# Designing a nanobody against a GATA-type domain

A charged, partly exposed protein surface poses an awkward chemical problem: its polar groups are already well served by water, and a binder has to offer them something in exchange. The target here, a GATA-type domain-containing protein from Cystobacterineae, presents such a surface, with acidic, basic and nonpolar side chains close together. All structures and binding outcomes below are computed, and none has been checked by experiment.

Target sequence: MPIDAYDDDDVREKDRSGRGPTDFDCPSCNANNPTESPLKDRDEVLCNYCGSHYQVRMSDEGRVKFREL

Starting nanobody: QVQLVESGGGLVQPGGSLRLSCAASGSDIAYSNNGWYRQAPGKQRELVAHINIYGILYYADSVKGRFTISRDNAKNTVYLQMNSLKPEDTAVYYCNERRRDYDDDDDYGGVYYYSWGQGTQVTVSS

Backbone model:
């Protein structure tokens, strides 16, 4: 485990990533889509039902944004 | 802004049943997607059951035929009926709400506001 010592630069990524769910709801068709691993900020996801493609943006405020690609 | 309060967890013998409740305030569950997730020690949080605004259901393979998600819009409450419980169902169960946020920036195809409850412990032991 990298730590918050100055040699362990991963602390920012861990804090930023947080613990995401292992699924998403498509903002176009509202279908639930399981994912292989917890969602992370800047992940690219594809809705298996309507084919829409998004980049996920996550924030500390509980918002999950889907930028259409 | 949204509060989700889970209840109904506890200790039960294998083969038993529990009904979890997730009472929501600050939102109307009729306009949200809702789910139940669980996390056992040392494991990732996993989706157990999900219901979207259209009433379309999803269940993890490990709980199909044993668990039922439902909601009562008049009580603003989501339920998880858990039957035929097994020791491997032991976990903290969380409810989750996902609401579309139409007030966000113009460049996104969609924004959801995720809210989580604090969790309720379910323990299945012989």
């Amino acid at each position: 485990m990298p730590i918050d010592a100055y040699d362990d630069d991963d602390v920012r990524e861990k804090d930023r990533s947080g613990r995401g769910p292992t699924d998403f709801d498509c903002p176009s068709c509202n279908a639930n889509n399981p994912t292989e691993s917890p969602l992370k900020d800047r992940d690219e996801v594809l809705c298996n039902y309507c084919g829409s493609h998004y980049q996920v943006r996550m924030s500390d405020e509980g918002r999950v944004k889907f930028r259409e690609l | 802004q949204v509060q989700l309060v889970e209840s109904g967890g506890g200790l039960v013998q294998p083969g038993g049943s529990l009904r979890l409740s997730c009472a929501a305030s600050g939102s109307d569950i009729a306009y949200s997607n809702n789910g139940w997730y669980r996390q056992a020690p040392g494991k990732q949080r996993e989706l157990v059951a999900h219901i979207n605004i259209y009433g379309i259901l999803y269940y993890a393979d490990s709980v199909k035929g044993r668990f039922t998600i439902s909601r009562d819009n008049a009580k603003n409450t989501v339920y998880l009926q858990m039957n035929s419980l097994k020791p491997e169902d032991t976990a903290v169960y969380y409810c989750n709400e996902r609401r579309r946020d139409y007030d966000d920036d113009d460049d996104y195809g969609g924004v959801y506001y995720y809210s989580w409850g604090q969790g309720t412990q379910v323990t299945v032991s012989s």

Residues are numbered sequentially along each chain, without an antibody numbering scheme. Every edit is made in the binder and compared with the baseline, the best design up to that round.

## Around target D25 and N30

Round 1 changes N to L at position 52, in CDR2. In this variant, the bond with the target is predicted to be weaker than in the baseline. Binder N52 hydrogen-bonds to the backbone of target N30, which a leucine side chain cannot do. That loss is a plausible cause, though the variant has no reliable pose to confirm it.

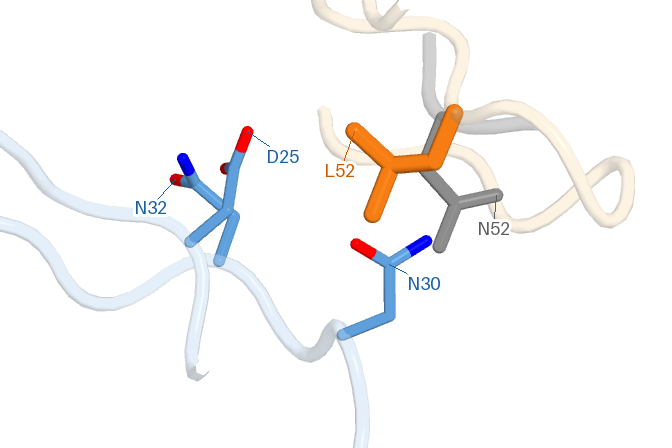
N to L at position 52 near target D25, N30 and N32, with the old side chain in gray, the new one in orange and target residues in blue. These views use one predicted model apiece and draw its polar contacts as dashes; the discussion ignores those that don't recur across predictions.

Round 2 introduces Y to R at position 112, in CDR3, and the result is a predicted decline in binding. Binder Y112 rests against target D25, P27 and F66, hydrogen-bonds to N30 and the C26 backbone, and pairs its main chain with V64. The arginine variant cannot be placed with confidence. A flexible, charged chain is probably a poor substitute for a ring beside proline and phenylalanine.

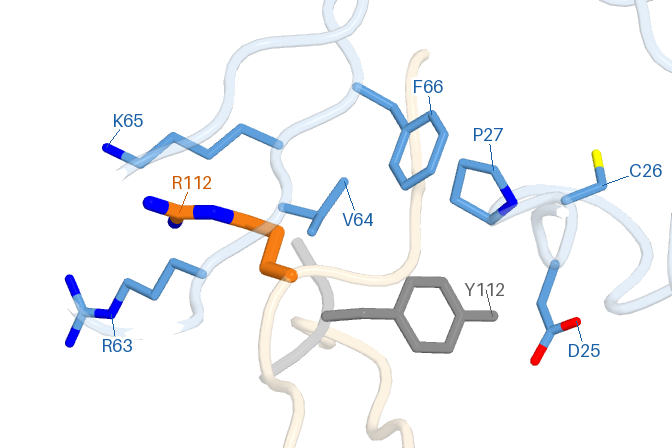
Y to R at position 112, laid onto the earlier design's pose, with target D25, P27, V64 and F66.

Round 3 tries Y to L at position 112. Once it is in the sequence, affinity is expected to be lower. Leucine is nonpolar, but it has neither the flat face nor the hydroxyl that tyrosine presents to the target. The pose is again uncertain, and hydrophobicity alone appears insufficient here.

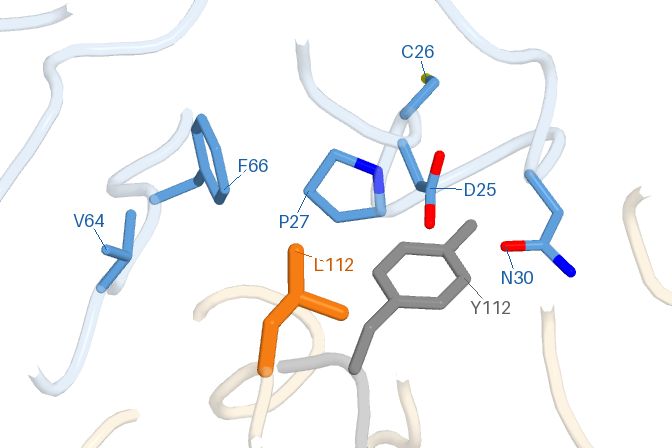
Y to L at position 112, with target D25, C26, P27, N30 and F66.

Round 4 changes N to G at position 33, in CDR1. In simulations of the complex, this variant is predicted to bind less favorably than the baseline. Binder N33 lies against target D25 and hydrogen-bonds to both D25 and N30. Glycine removes the amide that links them, and no dependable pose emerges.

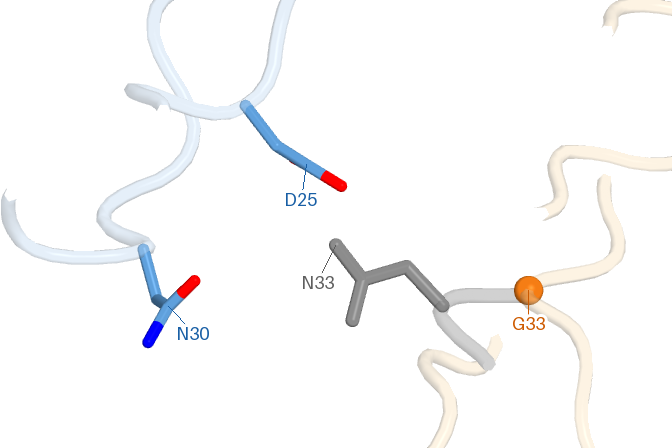
N to G at position 33, with target D25 and N30.

When round 5 introduces N to F at position 33, modelled binding is weakened. Phenylalanine supplies bulk but no side-chain hydrogen bonds for target D25 or N30, and its placement is unresolved. With both a smaller and a larger residue faring worse, the polar amide is probably what matters. The starting design remains the baseline.

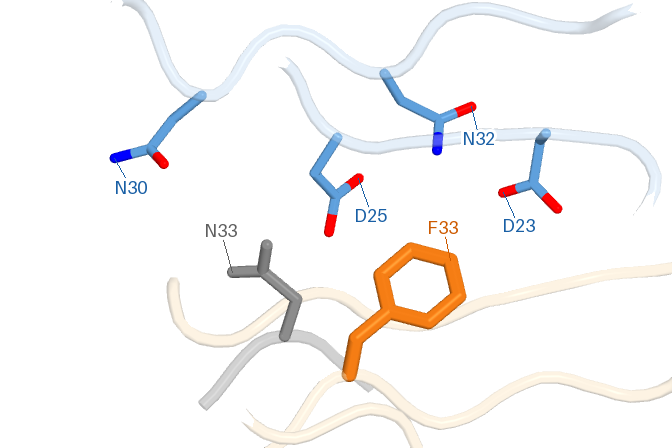
N to F at position 33, with target D23, D25, N30 and N32.

## The charged residues of CDR3

Round 6 changes D to Y at position 104. Taken alone, this edit may well give tighter binding than the baseline, according to the prediction. Binder D104 forms salt bridges with target R63 and K65, whereas Y104 makes no lasting contact with the target. The contacts do not explain the gain, although exposed salt bridges often contribute little because water competes for them. Y104 joins the baseline.

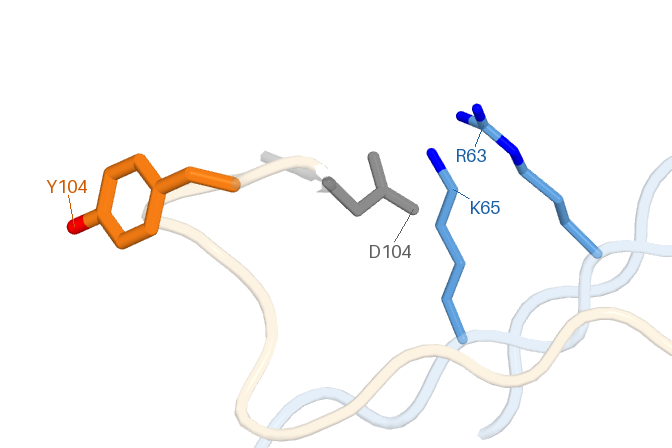
D to Y at position 104, with target R63 and K65.

Round 7 combines R to K at position 98 with D to E at position 105. In this variant, the computed bond with the target is weaker than in the baseline. Binder R98 forms salt bridges with target D23 and D25, while K98 keeps the one to D23 and merely leans against D25. In this background, neither residue at position 105 holds a steady contact. The lost bridge is a candidate cause, but this round cannot separate the edits.

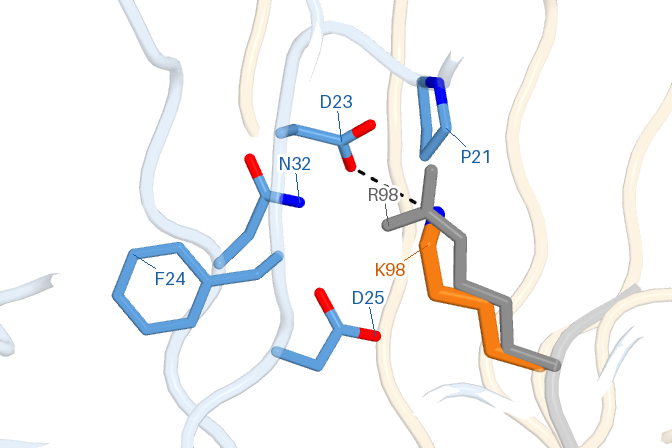
R to K at position 98, with target D23, D25 and N32.

Round 8 introduces D to W at position 101, and what follows is a predicted drop in binding. Binder D101 only grazes target R63, and the tryptophan variant has no trustworthy pose. So light a contact explains little, though the acid may suit its basic neighbor or help shape the loop.

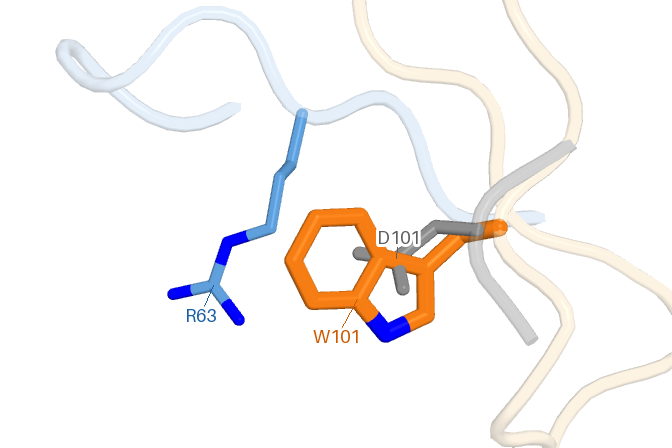
D to W at position 101, with target R63.

Round 9 tests R to K at position 98 by itself. With this edit in the sequence, expected affinity is lower. The pose is uncertain this time, but the lysine evidently suffices for a decline. Arginine's broad guanidinium group can span target D23 and D25, which lysine's single amino group probably does less well despite having the same charge.

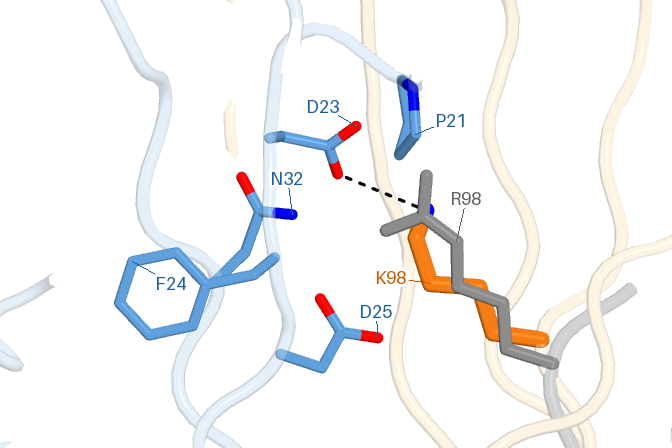
R to K at position 98, with target D23, F24 and D25.

Round 10 pairs I to L at position 53 with R to L at position 98. The simulated variant is predicted to bind far less favorably than the baseline. Binder I53 just brushes target N30, while leucine at 98 leaves no charge to pair with D23 and D25. That fits the lysine results, but no clear pose is found and the edit at 53 may contribute. The baseline still carries only Y104.

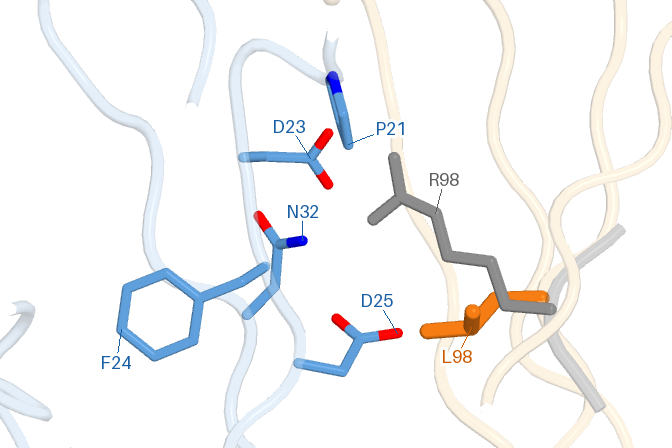
R to L at position 98, with target D23, F24 and D25.

## The CDR3 stretch along target G62 to E68

When round 11 introduces Y to R at position 114, predicted binding is greatly weakened. Binder Y114 covers target P21 and V64 and makes a main-chain hydrogen bond with G62. The variant's placement is unreliable, but replacing a ring with a charge over two nonpolar side chains is likely to be costly.

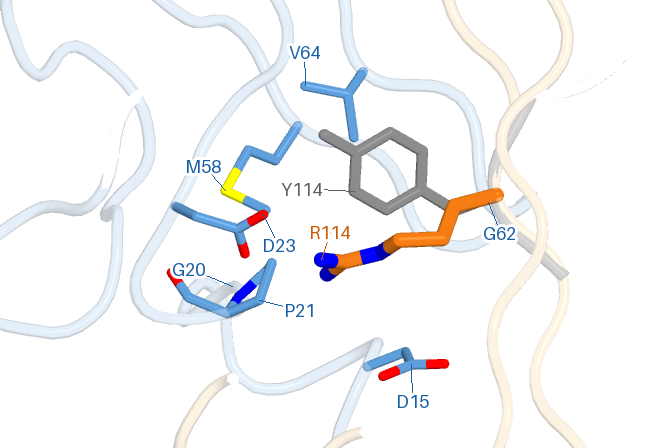
Y to R at position 114, laid onto the earlier design's pose, with target P21, G62 and V64.

Round 12 changes Y to F at position 112. On its own, this edit may well tighten modelled binding relative to the baseline. F112 gives up the hydrogen bonds to target C26 and N30, yet sits against D25, P27 and F66 and keeps the main-chain bond with V64. Alongside the arginine and leucine results, this suggests that the aromatic ring is the useful part. The hydroxyl may not repay the cost of leaving water. F112 is carried forward.

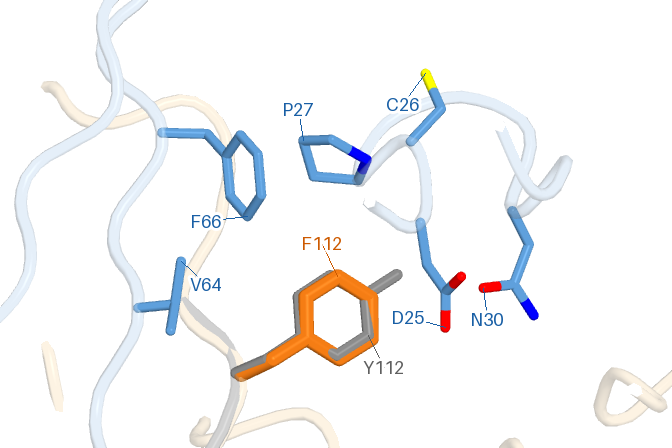
Y to F at position 112, with target D25, C26, P27, N30 and F66.

Round 13 changes V to W at position 111. The variant's predicted bond with the target is much weaker than the baseline's. Binder V111 nestles against target R63 and K65, between binder residues that pair with the target backbone. Tryptophan may crowd this stretch or disturb its strand shape, though there is no firm pose to show either.

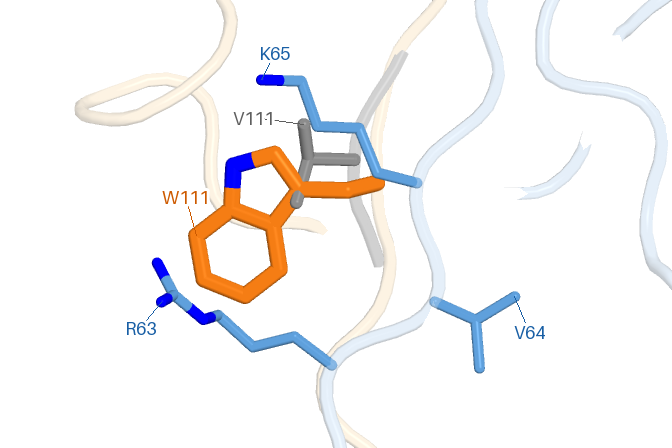
V to W at position 111, with target R63, V64 and K65.

Round 14 introduces H to S at position 50 and Y to Q at position 108, and the outcome is a steep decline in computed binding. Binder H50 hydrogen-bonds to target D25 and N32, while the shorter serine hardly reaches N32. Binder Y108 spreads over target R57, K65, F66 and R67, whereas Q108 makes only a main-chain bond with E68. The backbone bond from binder G109 to target F66 also disappears. Both sites lose contacts, so neither edit can take the blame alone.

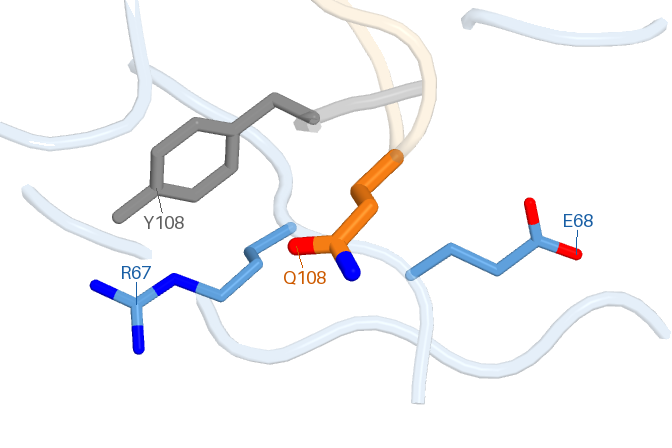
Y to Q at position 108, with the old binder laid onto the new pose, beside target R67 and E68.

Round 15 combines G to V at position 109 with Y to I at position 113. Once both are in the sequence, affinity is predicted to be higher. V109 keeps glycine's main-chain bond with target F66 and adds side-chain contact with target P27, Y54, F66 and E68. At 113, tyrosine's contact with target G62 gives way to isoleucine's with R63. Covering more nonpolar surface could help, as could the strand preference of both branched residues, but neither edit is isolated. Both enter the baseline.

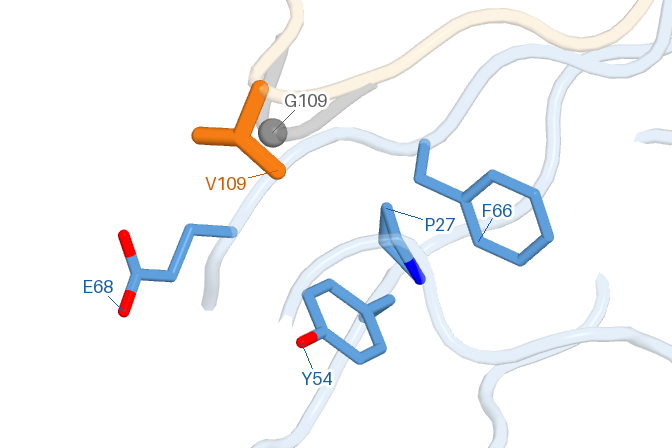
G to V at position 109, with target P27, Y54, F66 and E68.

Round 16 changes V to I at position 109. In simulations, this variant is expected to bind about as favorably as the baseline. I109 retains the contacts with target P27, Y54 and F66 and the main-chain bond, but no longer meets E68. The extra carbon seems to be tolerated without benefit, and V109 stays.

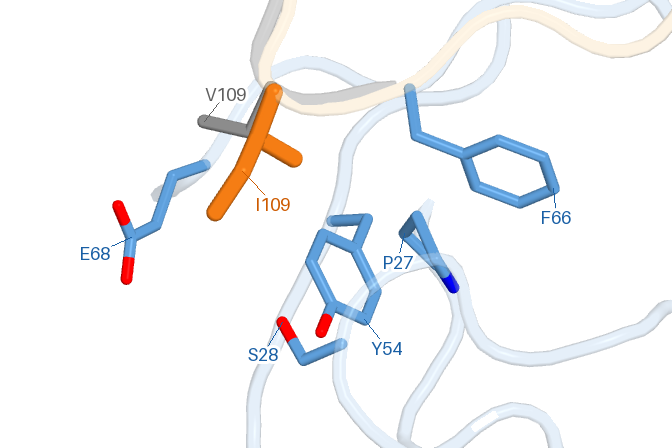
V to I at position 109, with target P27, S28, Y54, F66 and E68.

## The whole interface

The best design is the one from round 15, carrying Y104, V109, F112 and I113. It is predicted to bind far better than the starting nanobody, with moderate confidence in the modelled interface.

Final sequence: QVQLVESGGGLVQPGGSLRLSCAASGSDIAYSNNGWYRQAPGKQRELVAHINIYGILYYADSVKGRFTISRDNAKNTVYLQMNSLKPEDTAVYYCNERRRDYDYDDDYVGVFIYSWGQGTQVTVSS

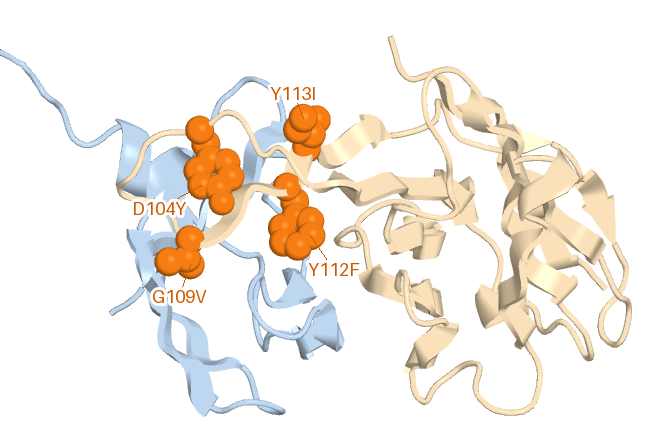
The final complex, with the target in pale blue, the binder in pale orange and the side chains that differ from the start as orange spheres.

Around target D23, D25, N30 and N32, the predictions favor well-matched polar partners: binder R98 across the two acids, and the amides of N33 and N52 for hydrogen bonds. Binder H50 and Y108 are also worth keeping, although they were only changed together.

Along target G62 to E68, the predictions favor a CDR3 that pairs backbone to backbone and covers the nearby nonpolar surface. That means phenylalanine at binder position 112, tyrosine at 114, compact valine at 111, and valine or isoleucine at 109, tested alongside isoleucine at 113. They disfavor arginine at 112 or 114, leucine at 52 or 112, tryptophan at 101 or 111, and even lysine at 98. Salt bridges need to be judged individually, since those of binder R98 appear important while those of D104 appear dispensable.